Sequence changes in a minibinder against reactive intermediate/imine deaminase

The target was reactive intermediate/imine deaminase from Actinomycetes.

Target sequence: MSQVAPAHPGQARHPYSPVRETETGLVFVAGQLGIADGRIVEGGIAAETKQAFANLRARLGAVGLDPRSLVKITVYLTSMADRNEMDAIYEDALPHPLPARTCIAVAELPYGARIEIDAIGVRDGT

Starting binder sequence: MSLAEQFRENFQAAVDDGLDFQDAIAEAVERLREKYGEDLFPLNNSPDYPGGDEAEILQAILEVIDEYEEARQ

Predicted structure:
Amino acid sequence: MSQVAPAHPGQARHPYSPVRETETGLVFVAGQLGIADGRIVEGGIAAETKQAFANLRARLGAVGLDPRSLVKITVYLTSMADRNEMDAIYEDALPHPLPARTCIAVAELPYGARIEIDAIGVRDGT
Amino acid sequence: MSLAEQFRENFQAAVDDGLDFQDAIAEAVERLREKYGEDLFPLNNSPDYPGGDEAEILQAILEVIDEYEEARQ
């Protein structure tokens, strides 16, 4: 009788935390993709960007934060041709002052995604 | 009752207790974590790992965020 072991990737925890908070109030959010219902949403870069930001907001919400807490975002795209369309949604998703940003193109993202975002926040921004 | 329904019940109770929106979400999640243990949230929702308890709770969080923003428009 085989036992369920942590070595099987589909039955165990991911090798990372979705959100990691330090004792000093720095909050690190793992990369978010435009996934809903277990799949990349249809609709191209616009739909994926909206969903990735929704997922980021849900992760922040689970620890009592919202996008006002964000100080840094890194945007990974599979094509820089998508940047302007992504930017329109990006600016609408975030309050001012906007976080510092890195935006780069990468060879590929998980599951054929067009965008991934990770973020750093600070608890108690007063 | 589903985890999504329990989250919403906890969220409403936190709102009724006077917590603001963001704190109410976090409290609702924490009450589930206290009831079911930390194993509730170690699983990640991804296409390679079909949805579990975390995915259901994240979906419920998104739904209350959407409702909150609609009510403010």

Every structure and binding outcome described here came from computation, and none was measured.

1. P42E replaced a binder loop proline that only grazed the target's His14. Our model suggested that the change did not appreciably affect recognition of the target, so the starting design remained the incumbent, the best design so far. The binder settled into a different position, with Glu42 forming a salt bridge to the target's Arg13 and a backbone hydrogen bond to His14. Such exposed bonds compete with water, which may explain why they brought no clear gain.

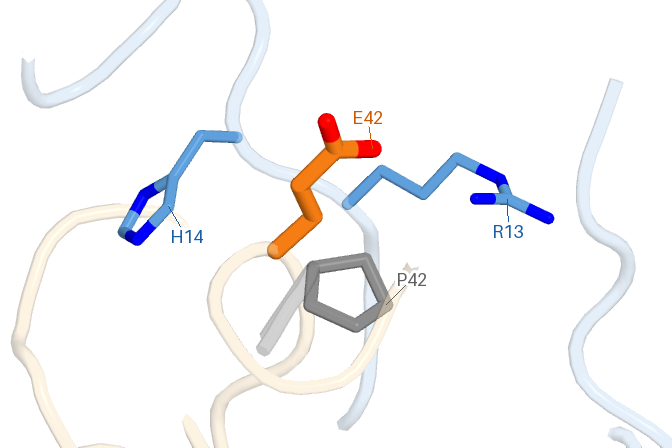
P42E beside target Arg13 and His14, with the old side chain in gray, the new one in orange and the target's residues in blue. In every panel, a dashed line is a polar contact in that particular model; some don't hold up in repeat predictions, and the text doesn't count them.

2. V29L lengthened a side chain in the binder's second helix that rested against the target's Ala62. Predicted binding after the change was weaker, and the mutant was dropped. The model could not place it reliably on the target. One plausible reading is that valine already filled the space over this small alanine, leaving no room for an extra carbon.

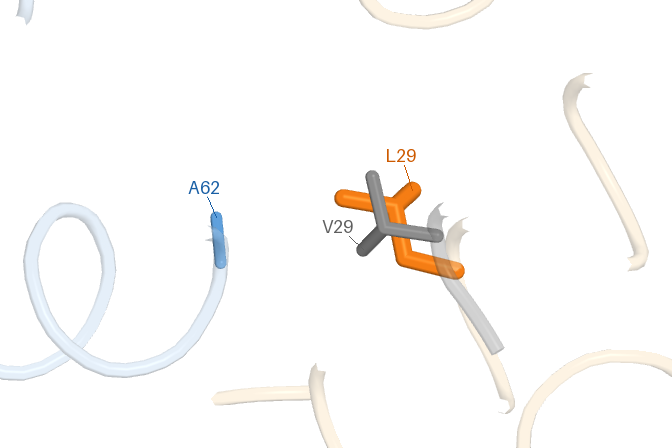
V29L beside target Ala62.

3. D23S removed a negative charge from the second helix, where Asp23 brushed the target's Gly64. It yielded a binder predicted to be roughly equivalent to the incumbent, which stayed. Ser23 made no lasting contact. As the binder moved, its Tyr49 met target Ala12, while Gln22 lost its packing against target Asp66 and Leu58 against target Arg59. The aspartate itself had probably contributed little.

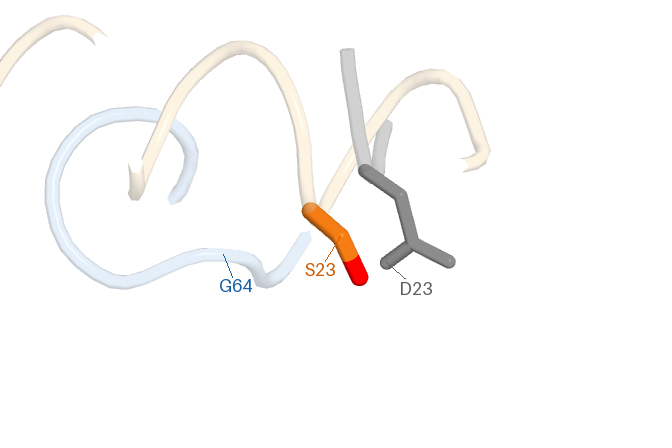
D23S beside target Gly64.

4. N44D put a charge on a binder loop residue that lay against the target's His14. The model indicated that this might leave the binder about as potent at binding as the incumbent, and the change was not kept. Asp44 only skimmed the target stretch from Tyr16 to Arg20. Aspartate is close to asparagine in size and shape, and its charge apparently found no firm partner.

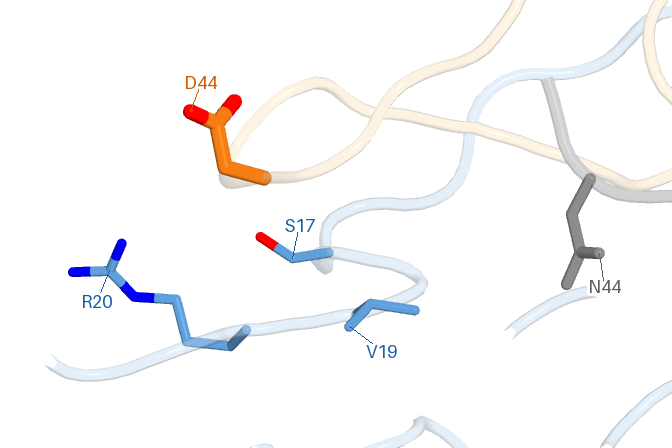
N44D near target Ser17, Val19 and Arg20, with the old binder superimposed on the new pose.

5. Q22I replaced a glutamine in the second helix that leaned on the target's Asp66 and hydrogen-bonded to it. The predicted association seemed to hold, and the incumbent was unchanged. Isoleucine's side chain cannot make that hydrogen bond, so the bond appeared dispensable in the starting design. The mutant's placement was uncertain, however, which made this thin evidence that a hydrophobic residue suited the site.

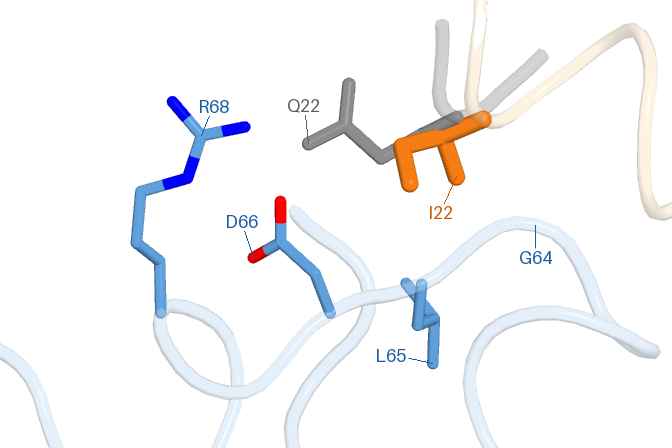
Q22I among target Gly64, Leu65, Asp66 and Arg68.

6. D23V put a branched, nonpolar residue in place of the binder aspartate at the fringe of the target's Gly64. Our model suggested little effect on recognition, and the incumbent stood. No dependable arrangement of the complex emerged, so Val23 could not be assigned contacts. With aspartate, serine and valine all faring alike, this position probably carried little of the interface.

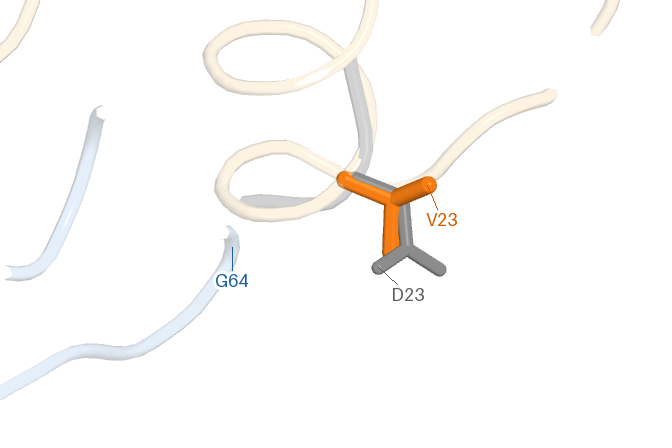
D23V beside target Gly64.

7. D48R+I61M changed the binder's loop and third helix together. Asp48 had lightly touched the target's Tyr111, and Ile61 had sat against Ala58 and Ala62 on a target helix. Binding afterward was computed to be weaker, and neither change was kept. The model gave no trustworthy docking. Reversing the loop's local charge or putting a flexible methionine over the alanines could each have been responsible.

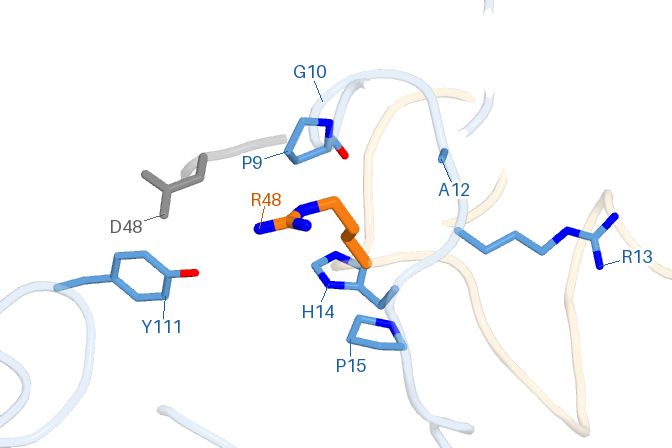
D48R near target Arg13, His14 and Tyr111, with the mutant overlaid on the incumbent's pose.

8. A26L+I61Y enlarged two helical binder residues: Ala26, which touched the target's Val63, and Ile61, which covered its Ala58 and Ala62. The pair yielded a looser predicted binder and was discarded. Again the complex could not be modelled with confidence. Extra bulk may have held the binder's helices away from the target helix, though neither change was tested alone.

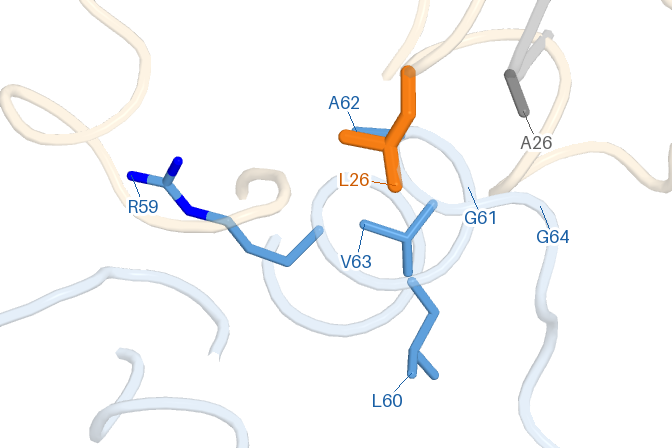
A26L beside the target stretch from Arg59 to Gly64, with the mutant overlaid on the incumbent's pose.

9. L62I moved the branch point of a side chain in the binder's third helix that lay over the target's Ala54 and Ala58. The model indicated that this might make the binder more potent at binding, and the mutant became the incumbent. Ile62 kept those contacts and also reached target Asn55, while the binder repositioned and its Ile61 left target Ala62. Leucine and isoleucine are isomers, so the gain probably came from a shape better matched to this shallow surface.

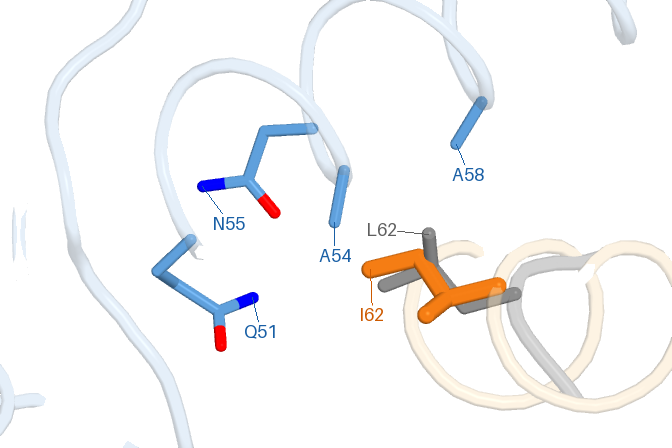
L62I against target Gln51, Ala54, Asn55 and Ala58.

10. D48P replaced the binder loop aspartate that had made glancing contact with the target's Tyr111. The computed association seemed to hold, and the L62I design remained the incumbent. The binder sat somewhat differently, with Pro48 just reaching target Arg13. Losing the charge and stiffening the backbone made little net difference, perhaps because this side chain stayed at the margin of the interface.

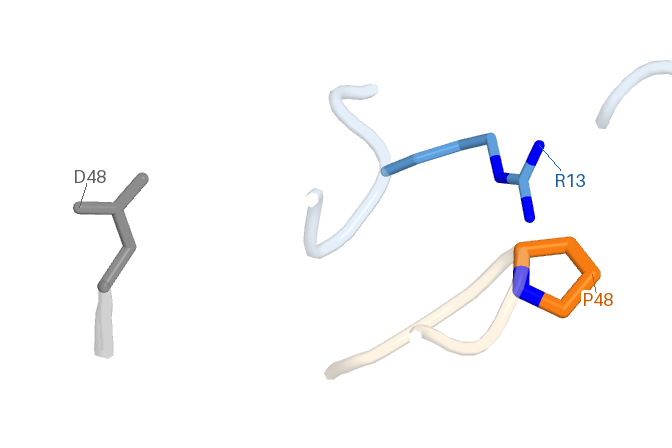
D48P near target Arg13, with the old binder superimposed on the new pose.

11. L43R exchanged a binder loop leucine, which lay against the target's Val63, for a long, charged residue. Our model suggested that the change enhanced recognition of the target, and it joined L62I in the incumbent. Arg43 made only faint contact with target Ser17, Pro18 and Val19, which did not explain the gain. A polar side chain may simply have suited the loop's position better.

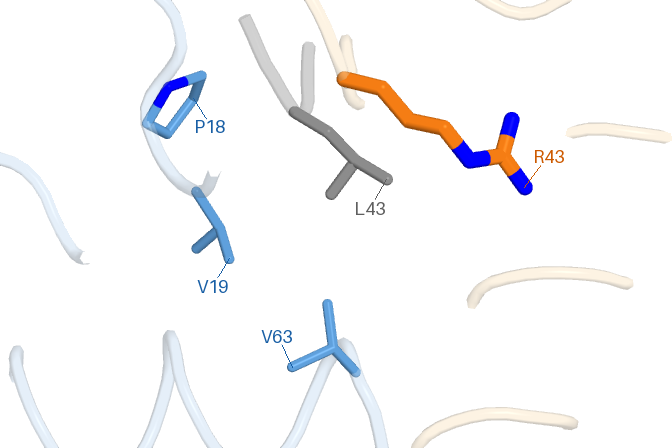
L43R near target Pro18, Val19 and Val63.

12. Q22N+Y36H altered two residues of the binder's second helix. Gln22 had rested on the target's Gly64 and Asp66 and hydrogen-bonded to Asp66, whereas Tyr36 had no consistent contact. Predicted binding was stronger, and both changes were carried forward. Asn22 preserved the glutamine's interactions with a shorter side chain, and His36 likewise stayed clear of the target. Elsewhere, binder Tyr49 met target Leu33, and Ile62 lost target Asn55. A shorter amide has less freedom to lose on binding, but the gain could not be assigned to either change.

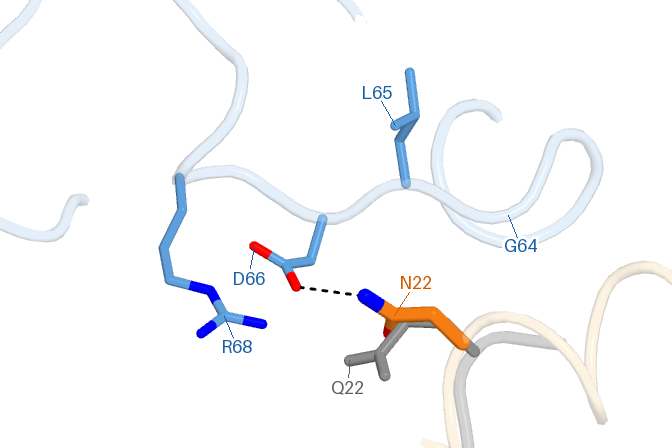
Q22N among target Gly64, Leu65, Asp66 and Arg68.

13. N22I replaced the binder asparagine that lay against the target's Gly64 and Asp66 and hydrogen-bonded to the latter. It yielded a far looser predicted binder and was rejected. The model found no convincing placement for it. Isoleucine here had cost little in the starting design, so the penalty depended on the background. Possibly the improved incumbent had come to rely on a polar partner for Asp66, or simply had more to lose when its docking was disturbed.

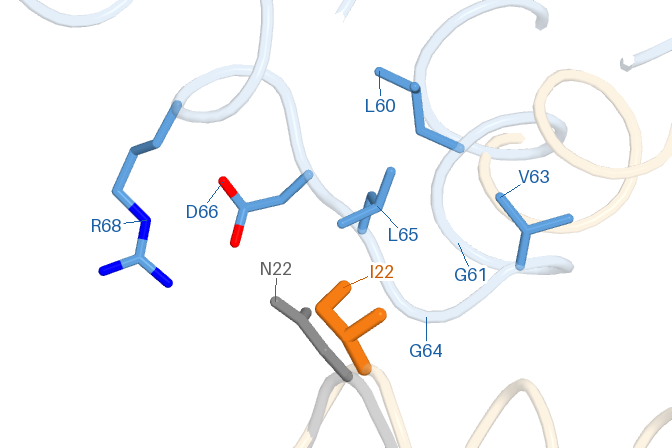
N22I near target Gly64, Leu65 and Asp66, with the mutant overlaid on the incumbent's pose.

14. N45G removed a side chain from the binder's loop. Asn45 had leaned on the target's Arg13 and made backbone hydrogen bonds with Arg13 and Tyr16. The model indicated that the change might render the binder more potent at binding, and the mutant became the incumbent. Gly45 kept the hydrogen bonds while the loop's other contacts rearranged. Binder Tyr49 gave up target Leu33 and gained a backbone hydrogen bond to His14, and Pro50 settled against target Ile35 and Gly38. Binder Ser46 and Asp48 lost their packing against Pro18 and His14, respectively. Glycine's broad range of backbone angles probably allowed the loop a better fit.

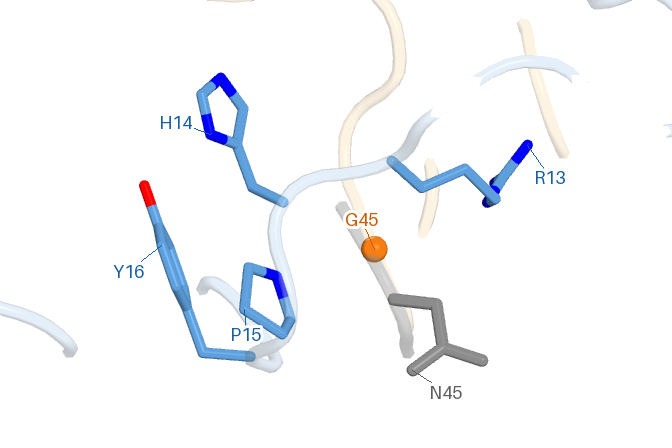
N45G beside target Arg13, His14, Pro15 and Tyr16.

15. G45I placed a branched side chain where the binder's backbone hydrogen-bonded to the target's Arg13 and Tyr16. The predicted association seemed to deteriorate sharply, and glycine was retained. Ile45 touched Arg13, but the backbone bonds disappeared and the binder was displaced. Its Tyr49 lost the bond to target His14, and Pro50 left Ile35 and Gly38. Glycine and, to a lesser degree, asparagine tolerate backbone angles that isoleucine resists, which would account for the order of all three residues.

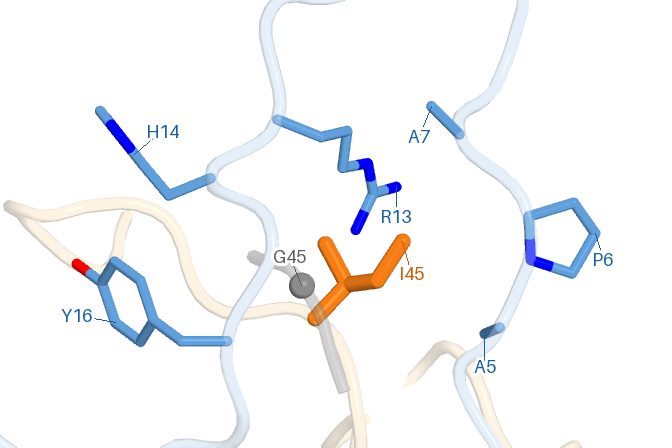
G45I near target Ala7, Arg13, His14 and Tyr16.

16. I25R+D39S changed Ile25, which lay in the binder's second helix against the target's Gly61, and the loop residue Asp39, which formed a salt bridge with target Arg13. Our model suggested that the pair severely hindered recognition, and it was set aside. Arg25 still touched Gly61 and hydrogen-bonded to the backbone of target Leu65, but Ser39 had no stable partner. Binder Asn22 moved its packing from Asp66 to Leu65. Binder Ser46 gained contacts with Tyr16 and Pro18, while Tyr49 lost its bond to His14 and Pro50 left Ile35. The missing salt bridge, a charge in a nonpolar contact, or both could have caused the decline.

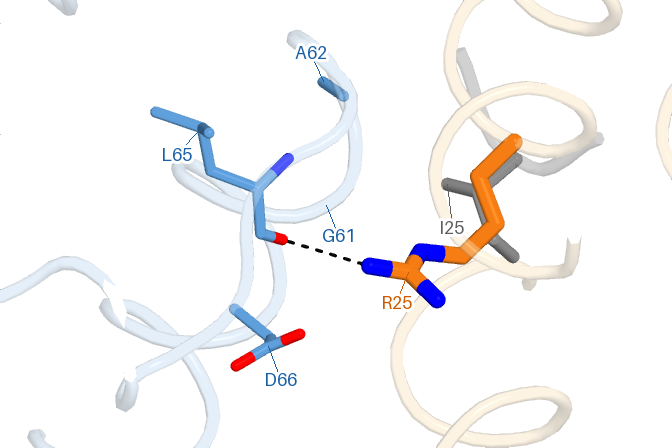
I25R near target Gly61, Ala62, Leu65 and Asp66.

17. D53R reversed a charge near the start of the binder's third helix, where Asp53 had no persistent contact with the target. Binding after the change was predicted to be weaker, so the incumbent stayed. Arg53 did not engage the target either, and the contacts offered no explanation. Aspartate often stabilizes the beginning of a helix, and a positive charge might also be unwelcome near an arginine-rich target surface.

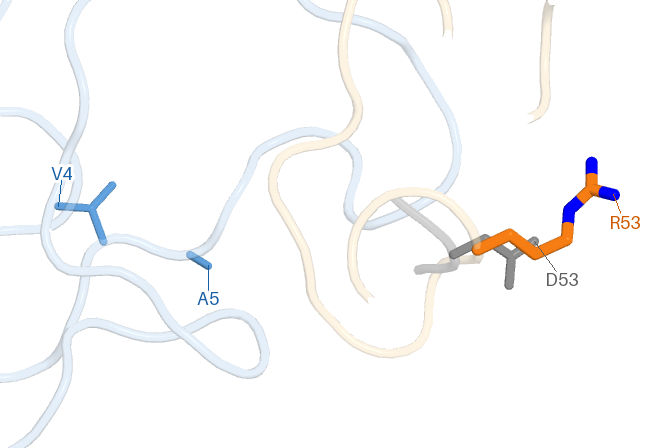
D53R shown with target Val4 and Ala5.

18. Q59T shortened a residue in the binder's third helix that just reached the target's Gln51. It yielded a binder computed to be about equivalent to the incumbent and was not adopted. Thr59 made no regular contact with the target, suggesting that the glutamine's light touch had been worth little.

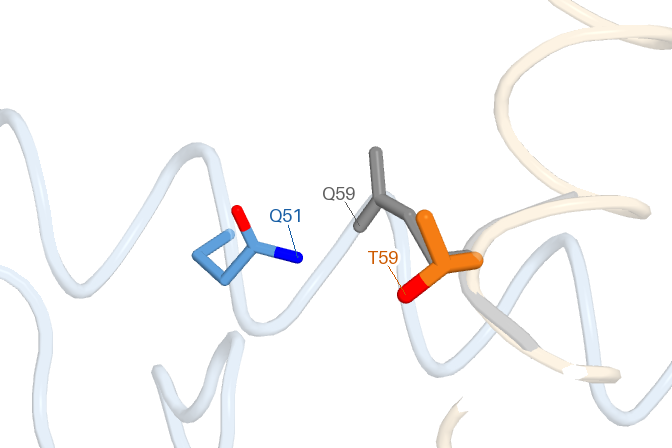
Q59T near target Gln51.

19. I25S+H36M changed two residues in the binder's second helix: Ile25, which covered the target's Gly61, and His36, which made no sustained contact. The model indicated that the pair might leave the binder far less potent at binding, and the incumbent was kept. Ser25 hydrogen-bonded to the backbone of Gly61, and Met36 stayed off the target. The binder moved, bringing its Asn22 onto target Leu65 and Ile61 onto Ala62. Its loop lost the salt bridge from Asp39 to target Arg13 and the hydrogen bonds from Arg43 and Asn44 to target Ser17. Removing the nonpolar cover over Gly61 was a plausible cause, although H36M could have contributed.

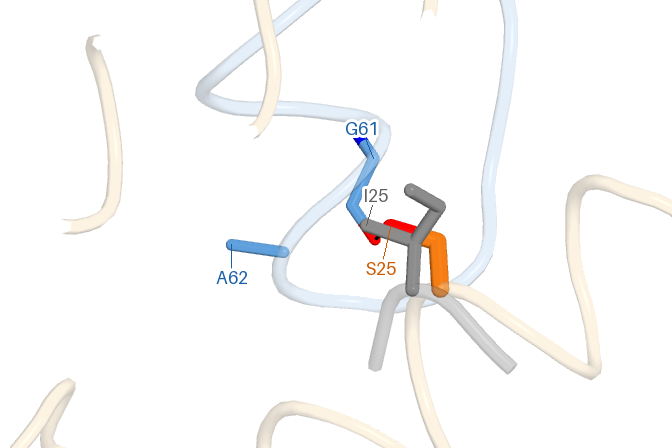
I25S beside target Gly61 and Ala62.

The best design overall was the one reached with mutant 14, which carried Q22N+Y36H+L43R+N45G+L62I. It was predicted to bind far better than the starting design, and its interface was modelled with confidence.

Final binder sequence: MSLAEQFRENFQAAVDDGLDFNDAIAEAVERLREKHGEDLFPRNGSPDYPGGDEAEILQAIIEVIDEYEEARQ

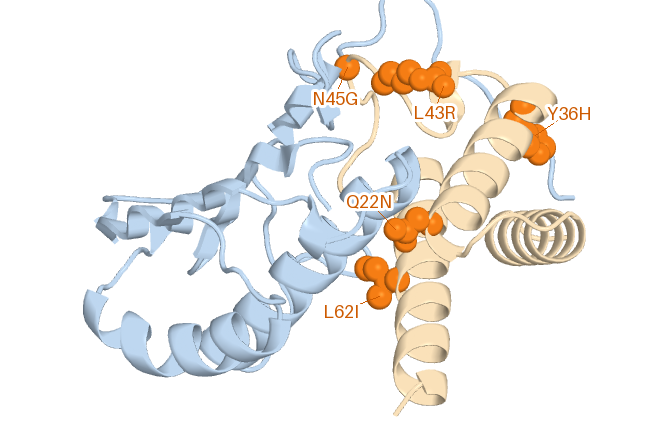
The whole final complex, with the target in pale blue, the binder in pale orange and the side chains that differ from the start as orange spheres.

The predictions favored closely fitted nonpolar side chains along the target helix, whose alanines and glycine offered a shallow surface. Binder Ile25 covered target Gly61, Ala26 met Val63, and Val29 and Phe41 met Ala62. Binder Leu58, Ile61 and Ile62 gathered around target Ala58, with Ile62 also reaching Ala54 and Asn55. Isoleucine was preferred to leucine at 62, and valine to leucine at 29. Mutants with more bulk at 26, methionine or tyrosine at 61, or a polar residue at 25 all fared worse, though each carried a second change.

Around that patch, the modelled interface paired polar groups. Binder Asn22 hydrogen-bonded to target Asp66, and isoleucine there was strongly disfavored in the improved design. Binder Asp39, Glu54 and Glu69 formed salt bridges with target Arg13, Arg59 and Arg57, respectively, although none was tested alone.

The target stretch from Arg13 to Ser17 was held largely through the backbone of the binder's loop. Here the predictions favored glycine at 45 and arginine over leucine at 43, with Pro50 resting on target Ile35 and Gly38. The changes tried alone at binder positions 23, 42, 44, 48 and 59 made little difference. On these predictions, a design should avoid a branched side chain at 45, arginine in place of Asp53 and extra bulk against the target helix, and should not give up close nonpolar packing merely to gain a hydrogen bond.